How does a small protein grip a surface where charges of both signs crowd around a few greasy side chains? Each buried charge gives up water and needs a partner in return, while each ring needs a surface that fits it. That is the problem posed by this site on an archaeal DJ-1/PfpI domain-containing protein, and our binder is a three-helix miniprotein of 64 residues. Every structure and outcome here is computed, and no affinity has been measured.

The target is: MRMLIFLPPVDFREESLSTLKLFFDRWGIGYSTTSYTKSECRGKHGASVKPDVHTANVDVHDYDGIVFLDGDGVDTSRLYEFRPLLDLAMVFDNAGKQIWAIGNAVKIVARANIIKGKELSMPKNEETLRLVRLFHGEPSPSSYKISGNLVTISSGPAIESSIDSILSDLNIK

The starting binder is: MKNLDEMTDEELEALIDQVADEGNKERVDEAYYEFGEASGGLSSEKFKKAFTEFKKELLKELLQ

How would D29E and S44D change the interaction with the target? The binder's D29, in helix 2, sits near the like charge of target D87, and its S44, in helix 3, only grazes target T76. The edits are predicted to weaken it greatly, and no reliable pose emerges. A longer acid may press closer to D87, though the added charge at 44 could also be responsible. The starting design stays.

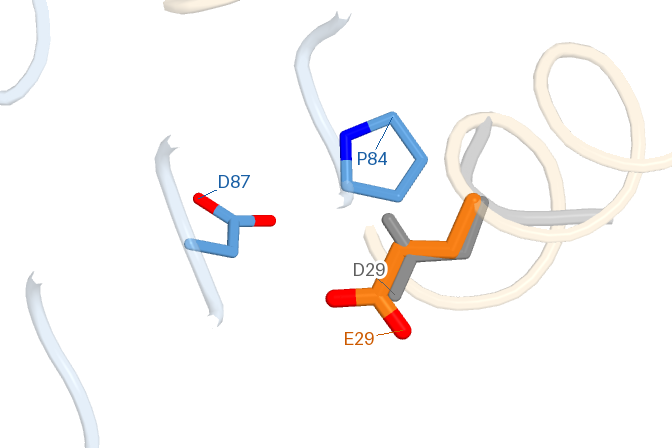
D29E laid onto the earlier pose near target P84 and D87, with the old side chain gray, the new one orange and target residues blue. Each close-up shows one of several predicted models, with close polar atoms joined by dashes; some don't hold up in repeat predictions, and the text doesn't count them.

Is binding lost with E37D and S44P? The binder's E37, in helix 2, rests against target K38, and S44 is still at the fringe of T76. No, the prediction is a gain. The shorter D37 keeps its contact with K38, while P44 now settles against T76. Proline may steady the start of helix 3 and offer a small nonpolar surface, but we cannot divide the credit. Both edits are carried forward.

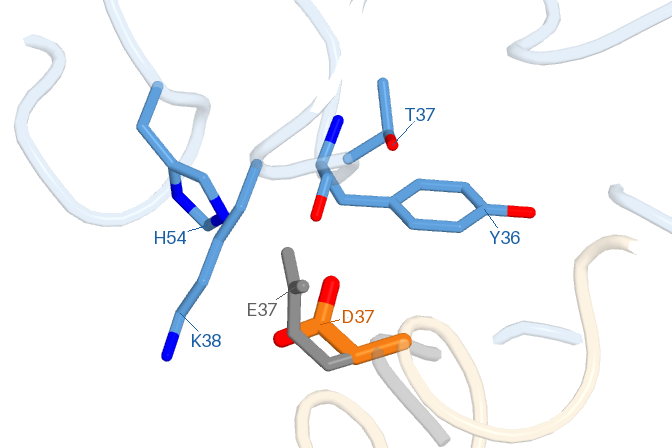
E37D with target Y36, T37, K38 and H54.

What do Y33N and F51M do to recognition of the target? The binder's Y33, in helix 2, lies against target Y36, H54, A56, F82 and P84 and hydrogen-bonds to T55. Its F51, in helix 3, lies against target R78, E81 and F82. Predicted recognition suffers badly, leaving no trustworthy pose. Neither small, polar asparagine nor flexible methionine is likely to replace the broad face of a ring. We keep neither edit.

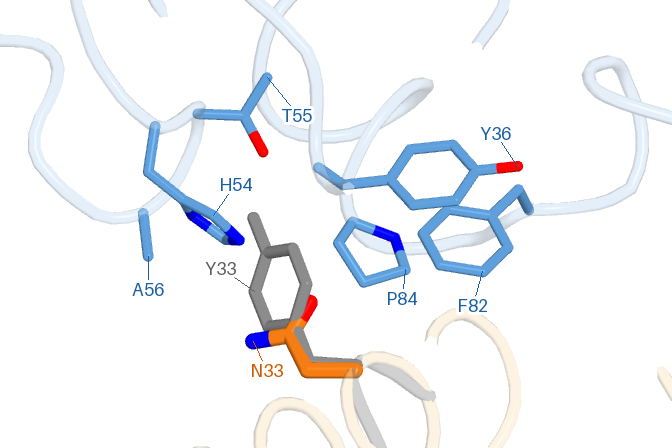
Y33N laid onto the earlier pose among target Y36, H54, T55, A56, F82 and P84.

Any binding benefit from E13D and A20W, both in helix 1? The binder's E13 forms a salt bridge with target R111 but also leans on the like-charged E81, and A20 hardly reaches target R83. Yes, a predicted benefit. D13 stays against E81, without the bridge in this model. W20 spreads over target R83, D87 and M90 and hydrogen-bonds to D87, while binder V28 and D29 gain contact with target R83 and P84. The added surface plausibly helps, although tryptophan is not tested alone. This becomes the best design so far.

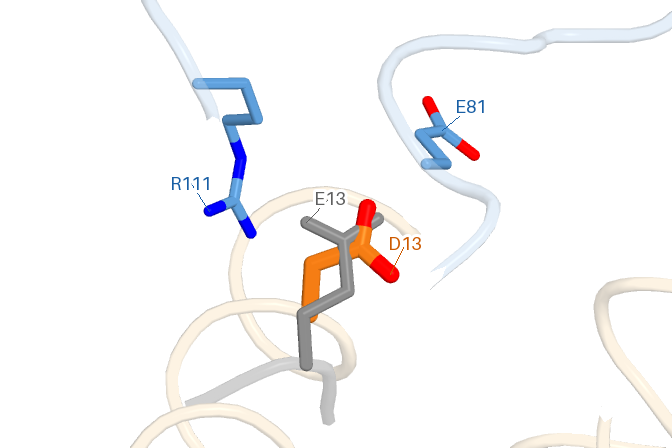
E13D with target E81 and R111.

How would E10Q and D37W change the interaction? The binder's E10, in helix 1, pairs with target R130, and its D37 now forms a salt bridge with target K38. They would weaken it sharply, by prediction, and the binder cannot be placed with confidence. Two charge pairs are removed at once, and either loss, or the bulk of tryptophan, could explain it. Both edits are dropped.

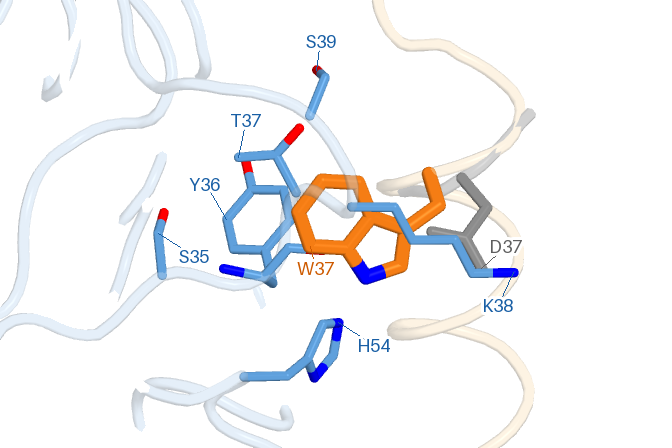
D37W laid onto the earlier pose near target Y36, K38 and H54.

Is binding lost with D13N and F51W? Binder D13 and F51 both touch target E81, and F51 also meets R78 and F82. Yes, predicted binding declines steeply. Yet N13 hydrogen-bonds to E81 and touches target R111, and W51 keeps the old ring's neighbours while adding its own hydrogen bond to E81. These contacts do not explain the decline, and the best design so far stands.

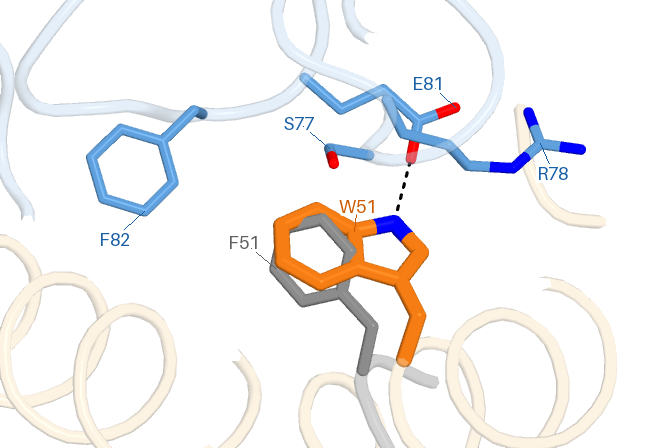
F51W with target S77, R78, E81 and F82.

What happens to recognition when F51W comes with E10Q instead? Again the binder's F51 starts against target R78, E81 and F82, and its E10 bridges to target R130. Modelled recognition is far poorer, with no dependable pose. Both tryptophan variants fare badly, suggesting that the larger ring fits poorly, but E10Q has also appeared in another poor variant. The pair is set aside.

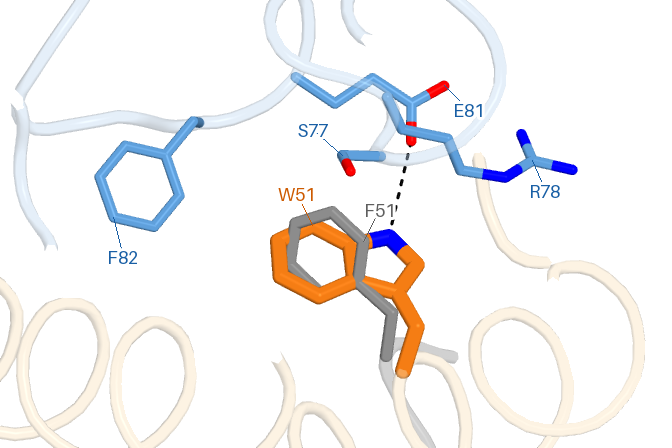
F51W beside target S77, R78, E81 and F82.

Any binding benefit from D17W and F51D? The binder's D17, in helix 1, bridges to both R83 and R111 of the target, while F51 occupies its patch beside E81. None: the pair is a large predicted liability and yields no convincing pose. The likely trouble is twofold, since the arginines lose an acidic partner and an acid arrives next to E81. Neither edit stays.

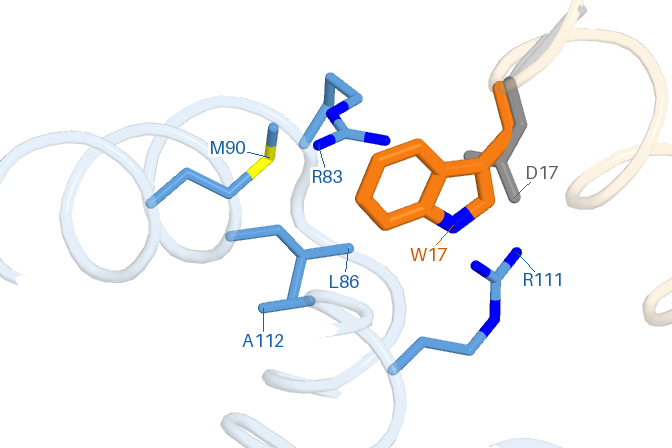
D17W laid onto the earlier pose near target R83, L86, M90, R111 and A112.

How would D17I and K55M change the interaction? Binder D17 pairs with those two arginines, and binder K55, in helix 3, bridges to target E81 while lying near the like charge of R78. The model has it weakening greatly, with no settled pose. Any relief of repulsion from R78 seems too little to pay for replacing charge pairs with greasy side chains. The best design so far is unchanged.

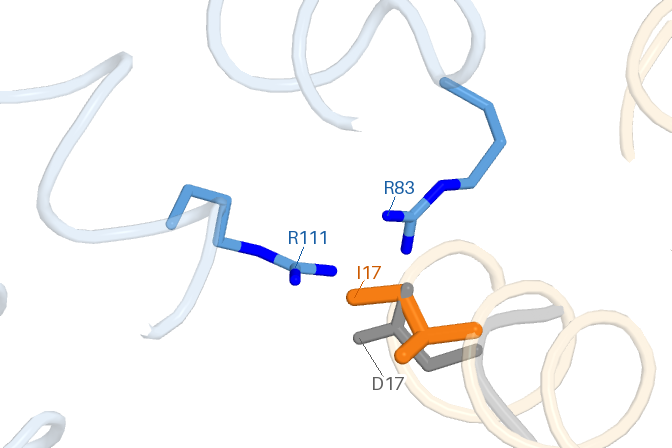
D17I laid onto the earlier pose beside target R83 and R111.

Is binding lost with Y33F and F47Q? The hydroxyl-bearing ring of binder Y33 hydrogen-bonds to target T55 and the backbone of A56, and binder F47, in helix 3, rests on target S77. Yes, expected binding falls a long way. F33 keeps the ring's packing but loses the hydrogen bonds, while Q47 touches S77 and hydrogen-bonds to it. The hydroxyl may be an anchor, though losing the ring at 47 could matter too. We discard both.

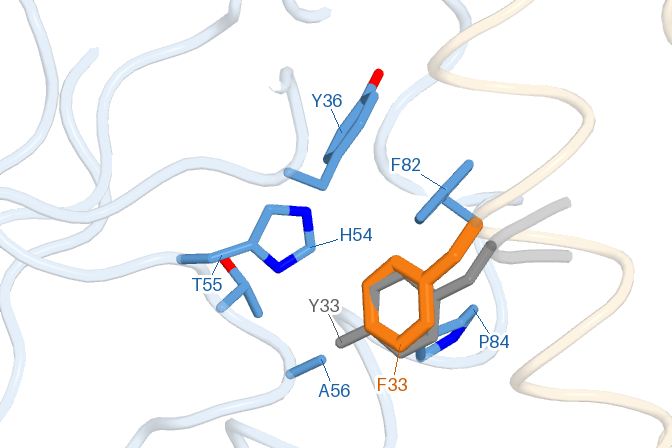
Y33F with target Y36, H54, T55, A56, F82 and P84.

How well is the target recognised with D17N and D37Y? The binder's D17 pairs with target R83 and R111, and its D37 with target K38. Far less well, in the prediction, and the pose is uncertain. Asparagine keeps roughly the shape of aspartate, so charge may be what counts at 17, but tyrosine removes another salt bridge at the same time. Neither is retained.

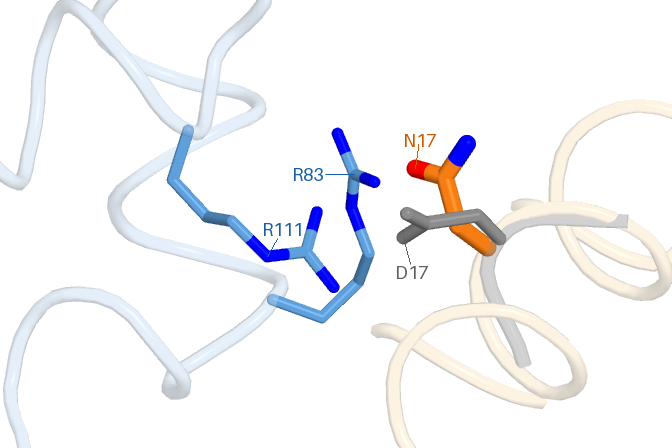
D17N laid onto the earlier pose beside target R83 and R111.

Any binding benefit from D29L and G40A? Binder D29 touches target P84 while sitting near the negative D87, and binder G40, in a loop, has no lasting target contact. Yes, the computed binding improves. L29 keeps the contact with P84, and A40 stays clear of the target. Leucine probably suits the nonpolar proline ring and removes a repulsion, which would also fit the poor showing of D29E. Alanine might stiffen the loop. Both edits join the best design so far.

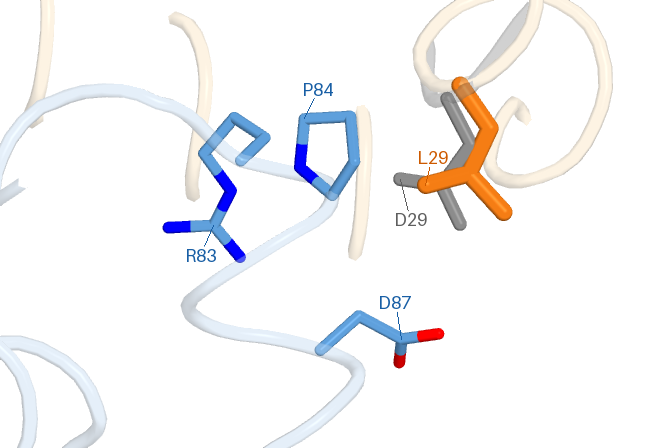
D29L with target R83, P84 and D87.

How would D13E and F51R change the interaction? In the current model, binder D13 touches target E81 and bridges to R111, and F51 still meets R78, E81 and F82. They are predicted to weaken it greatly. E13 turns to target R83, and R51 pairs with E81 but lies near the positive R78. Binder Y32 and D37 gain hydrogen bonds, yet the bridges from E10 and D37 vanish, as does the packing of V28. The new polar contacts apparently cannot repay this wider disturbance, and we keep neither edit.

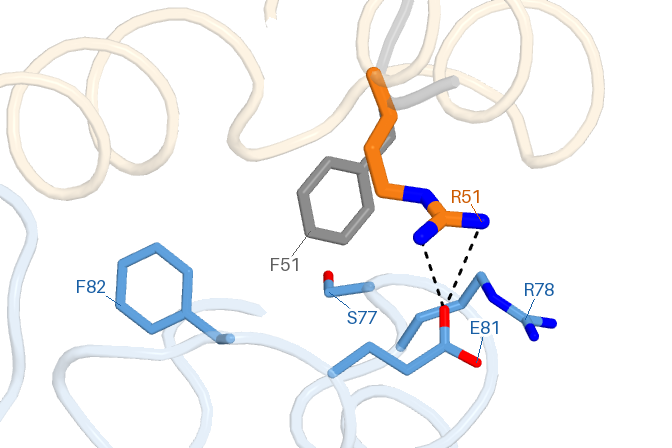
F51R with target S77, R78, E81 and F82.

Is binding lost with D17N and G36N? Binder D17 now bridges to target R83, and binder G36, in helix 2, just brushes target Y36 and F82. Yes, modelled binding drops heavily. N17 makes only a hydrogen bond to R83. N36 packs against both target rings and hydrogen-bonds to the backbone of Y36, while binder F47 loses contact with target R78. The lost charge may hurt, or a side chain at 36 may wedge the surfaces apart. Both are left behind.

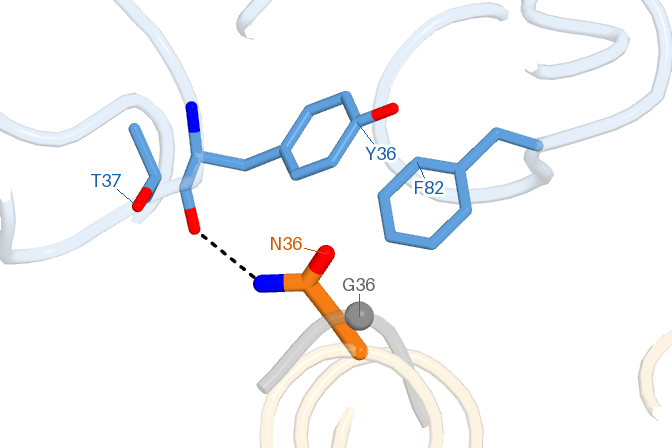
Binder G36N with target Y36, T37 and F82.

What do Y32I and F51Y mean for recognition? The binder's Y32, in helix 2, covers target F82, R83 and P84, and F51 also touches F82, along with R78 and E81. Predicted recognition suffers severely, and no pose is credible. Branched isoleucine may not replace a flat ring, and even an added hydroxyl may be unwelcome at 51. The best design so far stays.

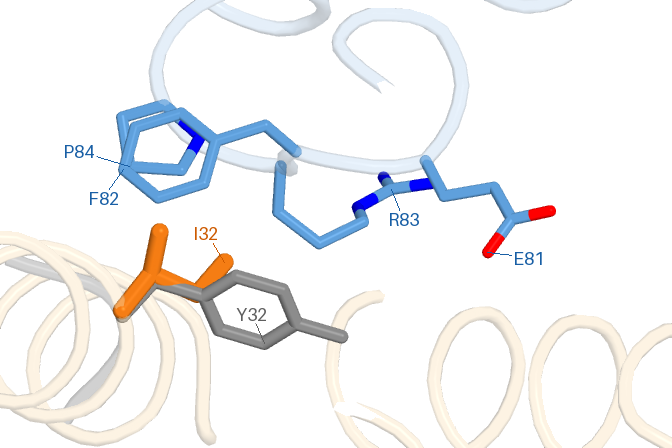
Y32I laid onto the earlier pose near target E81, F82, R83 and P84.

Any binding benefit from D9P and Y33K? Binder D9, in helix 1, sits near the like charge of target E81, and Y33 supplies its packing and its hydrogen bonds to target T55 and A56. None: the prediction is much worse, without a reliable pose. Lysine offers neither the ring nor its hydroxyl, and proline may disturb the helix. These edits go no further.

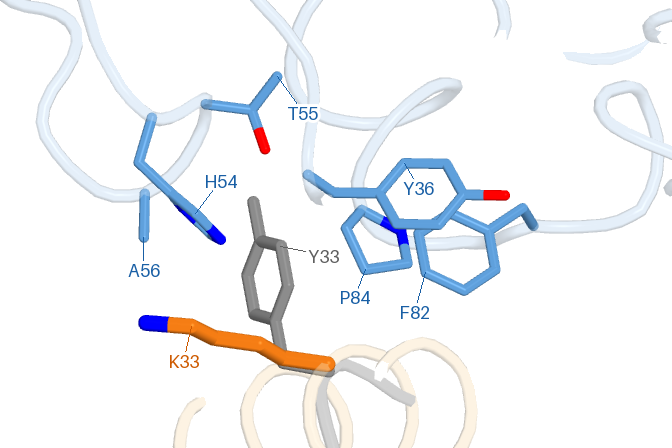
Y33K laid onto the earlier pose among target Y36, H54, T55, A56, F82 and P84.

How would Y32F and G36N change the interaction? Binder Y32 lies across target F82, R83 and P84, and binder G36 skims target Y36 and F82. The computed interaction is far weaker. F32 keeps the same neighbours and N36 presses on both rings, but binder V28 and F47 lose contact with target R83 and R78. F47 lets go in both G36N variants, which hints at crowding, although the missing hydroxyl at 32 is not cleared. We take neither edit.

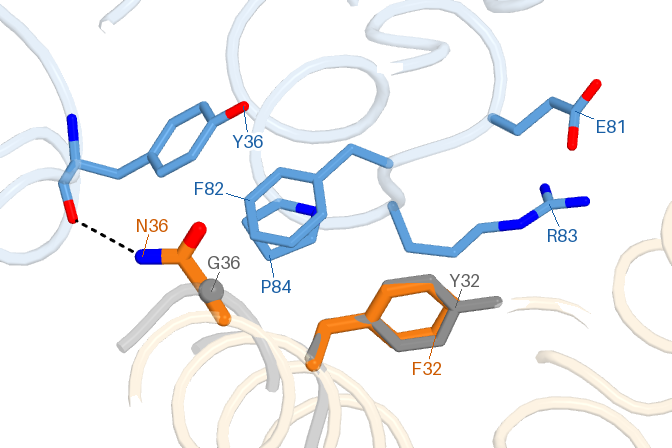
Binder Y32F and G36N with target Y36, E81, F82, R83 and P84.

Is binding lost with I16L and Y32I? Binder I16, in helix 1, touches target R83, as does Y32, which also covers F82 and P84. Yes, predicted binding declines greatly. The binder adopts a different pose, with L16 against target P141 and I32 against target P139. Both Y32I variants fail to hold the original pose with confidence, suggesting that the ring helps seat the binder. This pair is dropped too.

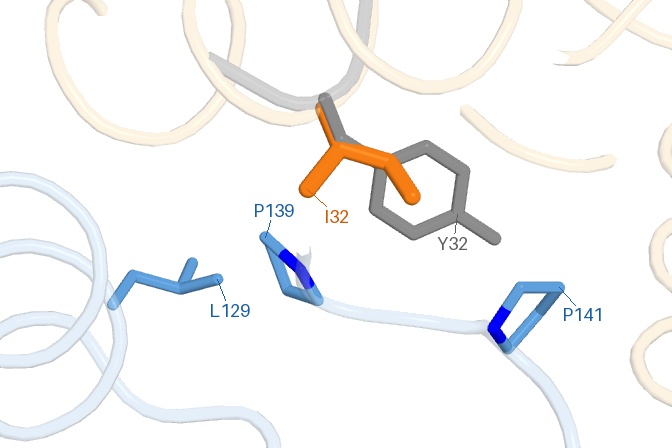
Y32I with the old binder laid onto the new pose, near target L129, P139 and P141.

The overall best is the variant made by D29L and G40A, which also carries E37D, S44P, E13D and A20W. It is predicted to bind far better than the start, with a confidently modelled interface.

Its sequence is: MKNLDEMTDEELDALIDQVWDEGNKERVLEAYYEFGDASAGLSPEKFKKAFTEFKKELLKELLQ

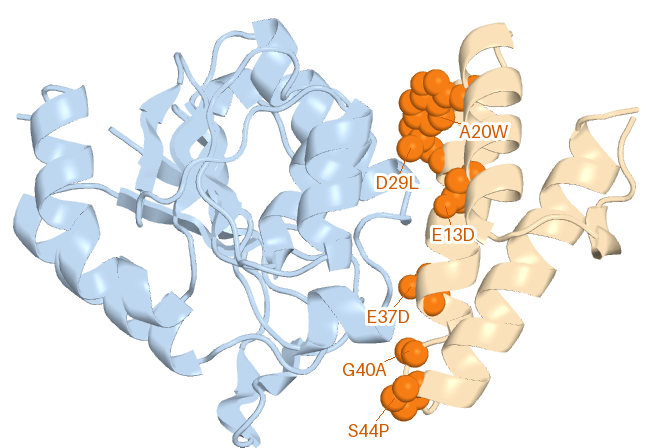
The whole final complex, with the target pale blue, the binder pale orange and the side chains that differ from the start as orange spheres.

So what does this target want? Because edits come in pairs, each single position remains an inference. The predictions favor an aromatic core on the binder: Y32 across target F82, R83 and P84, Y33 with its hydroxyl at target T55 and A56, and F47 and F51 around target R78. Beside that core they favor tryptophan at binder position 20, against target D87, and leucine at 29, against target P84. Proline at 44 and alanine at 40 accompany gains.

Around the rim they favor matched charges, with binder E10, D13, D17 and D37 facing target R130, R111, R83 and K38, and binder K55 facing target E81. They argue against neutralising those acids, putting an acid near target D87, enlarging binder G36 or replacing the core rings, even with close relatives.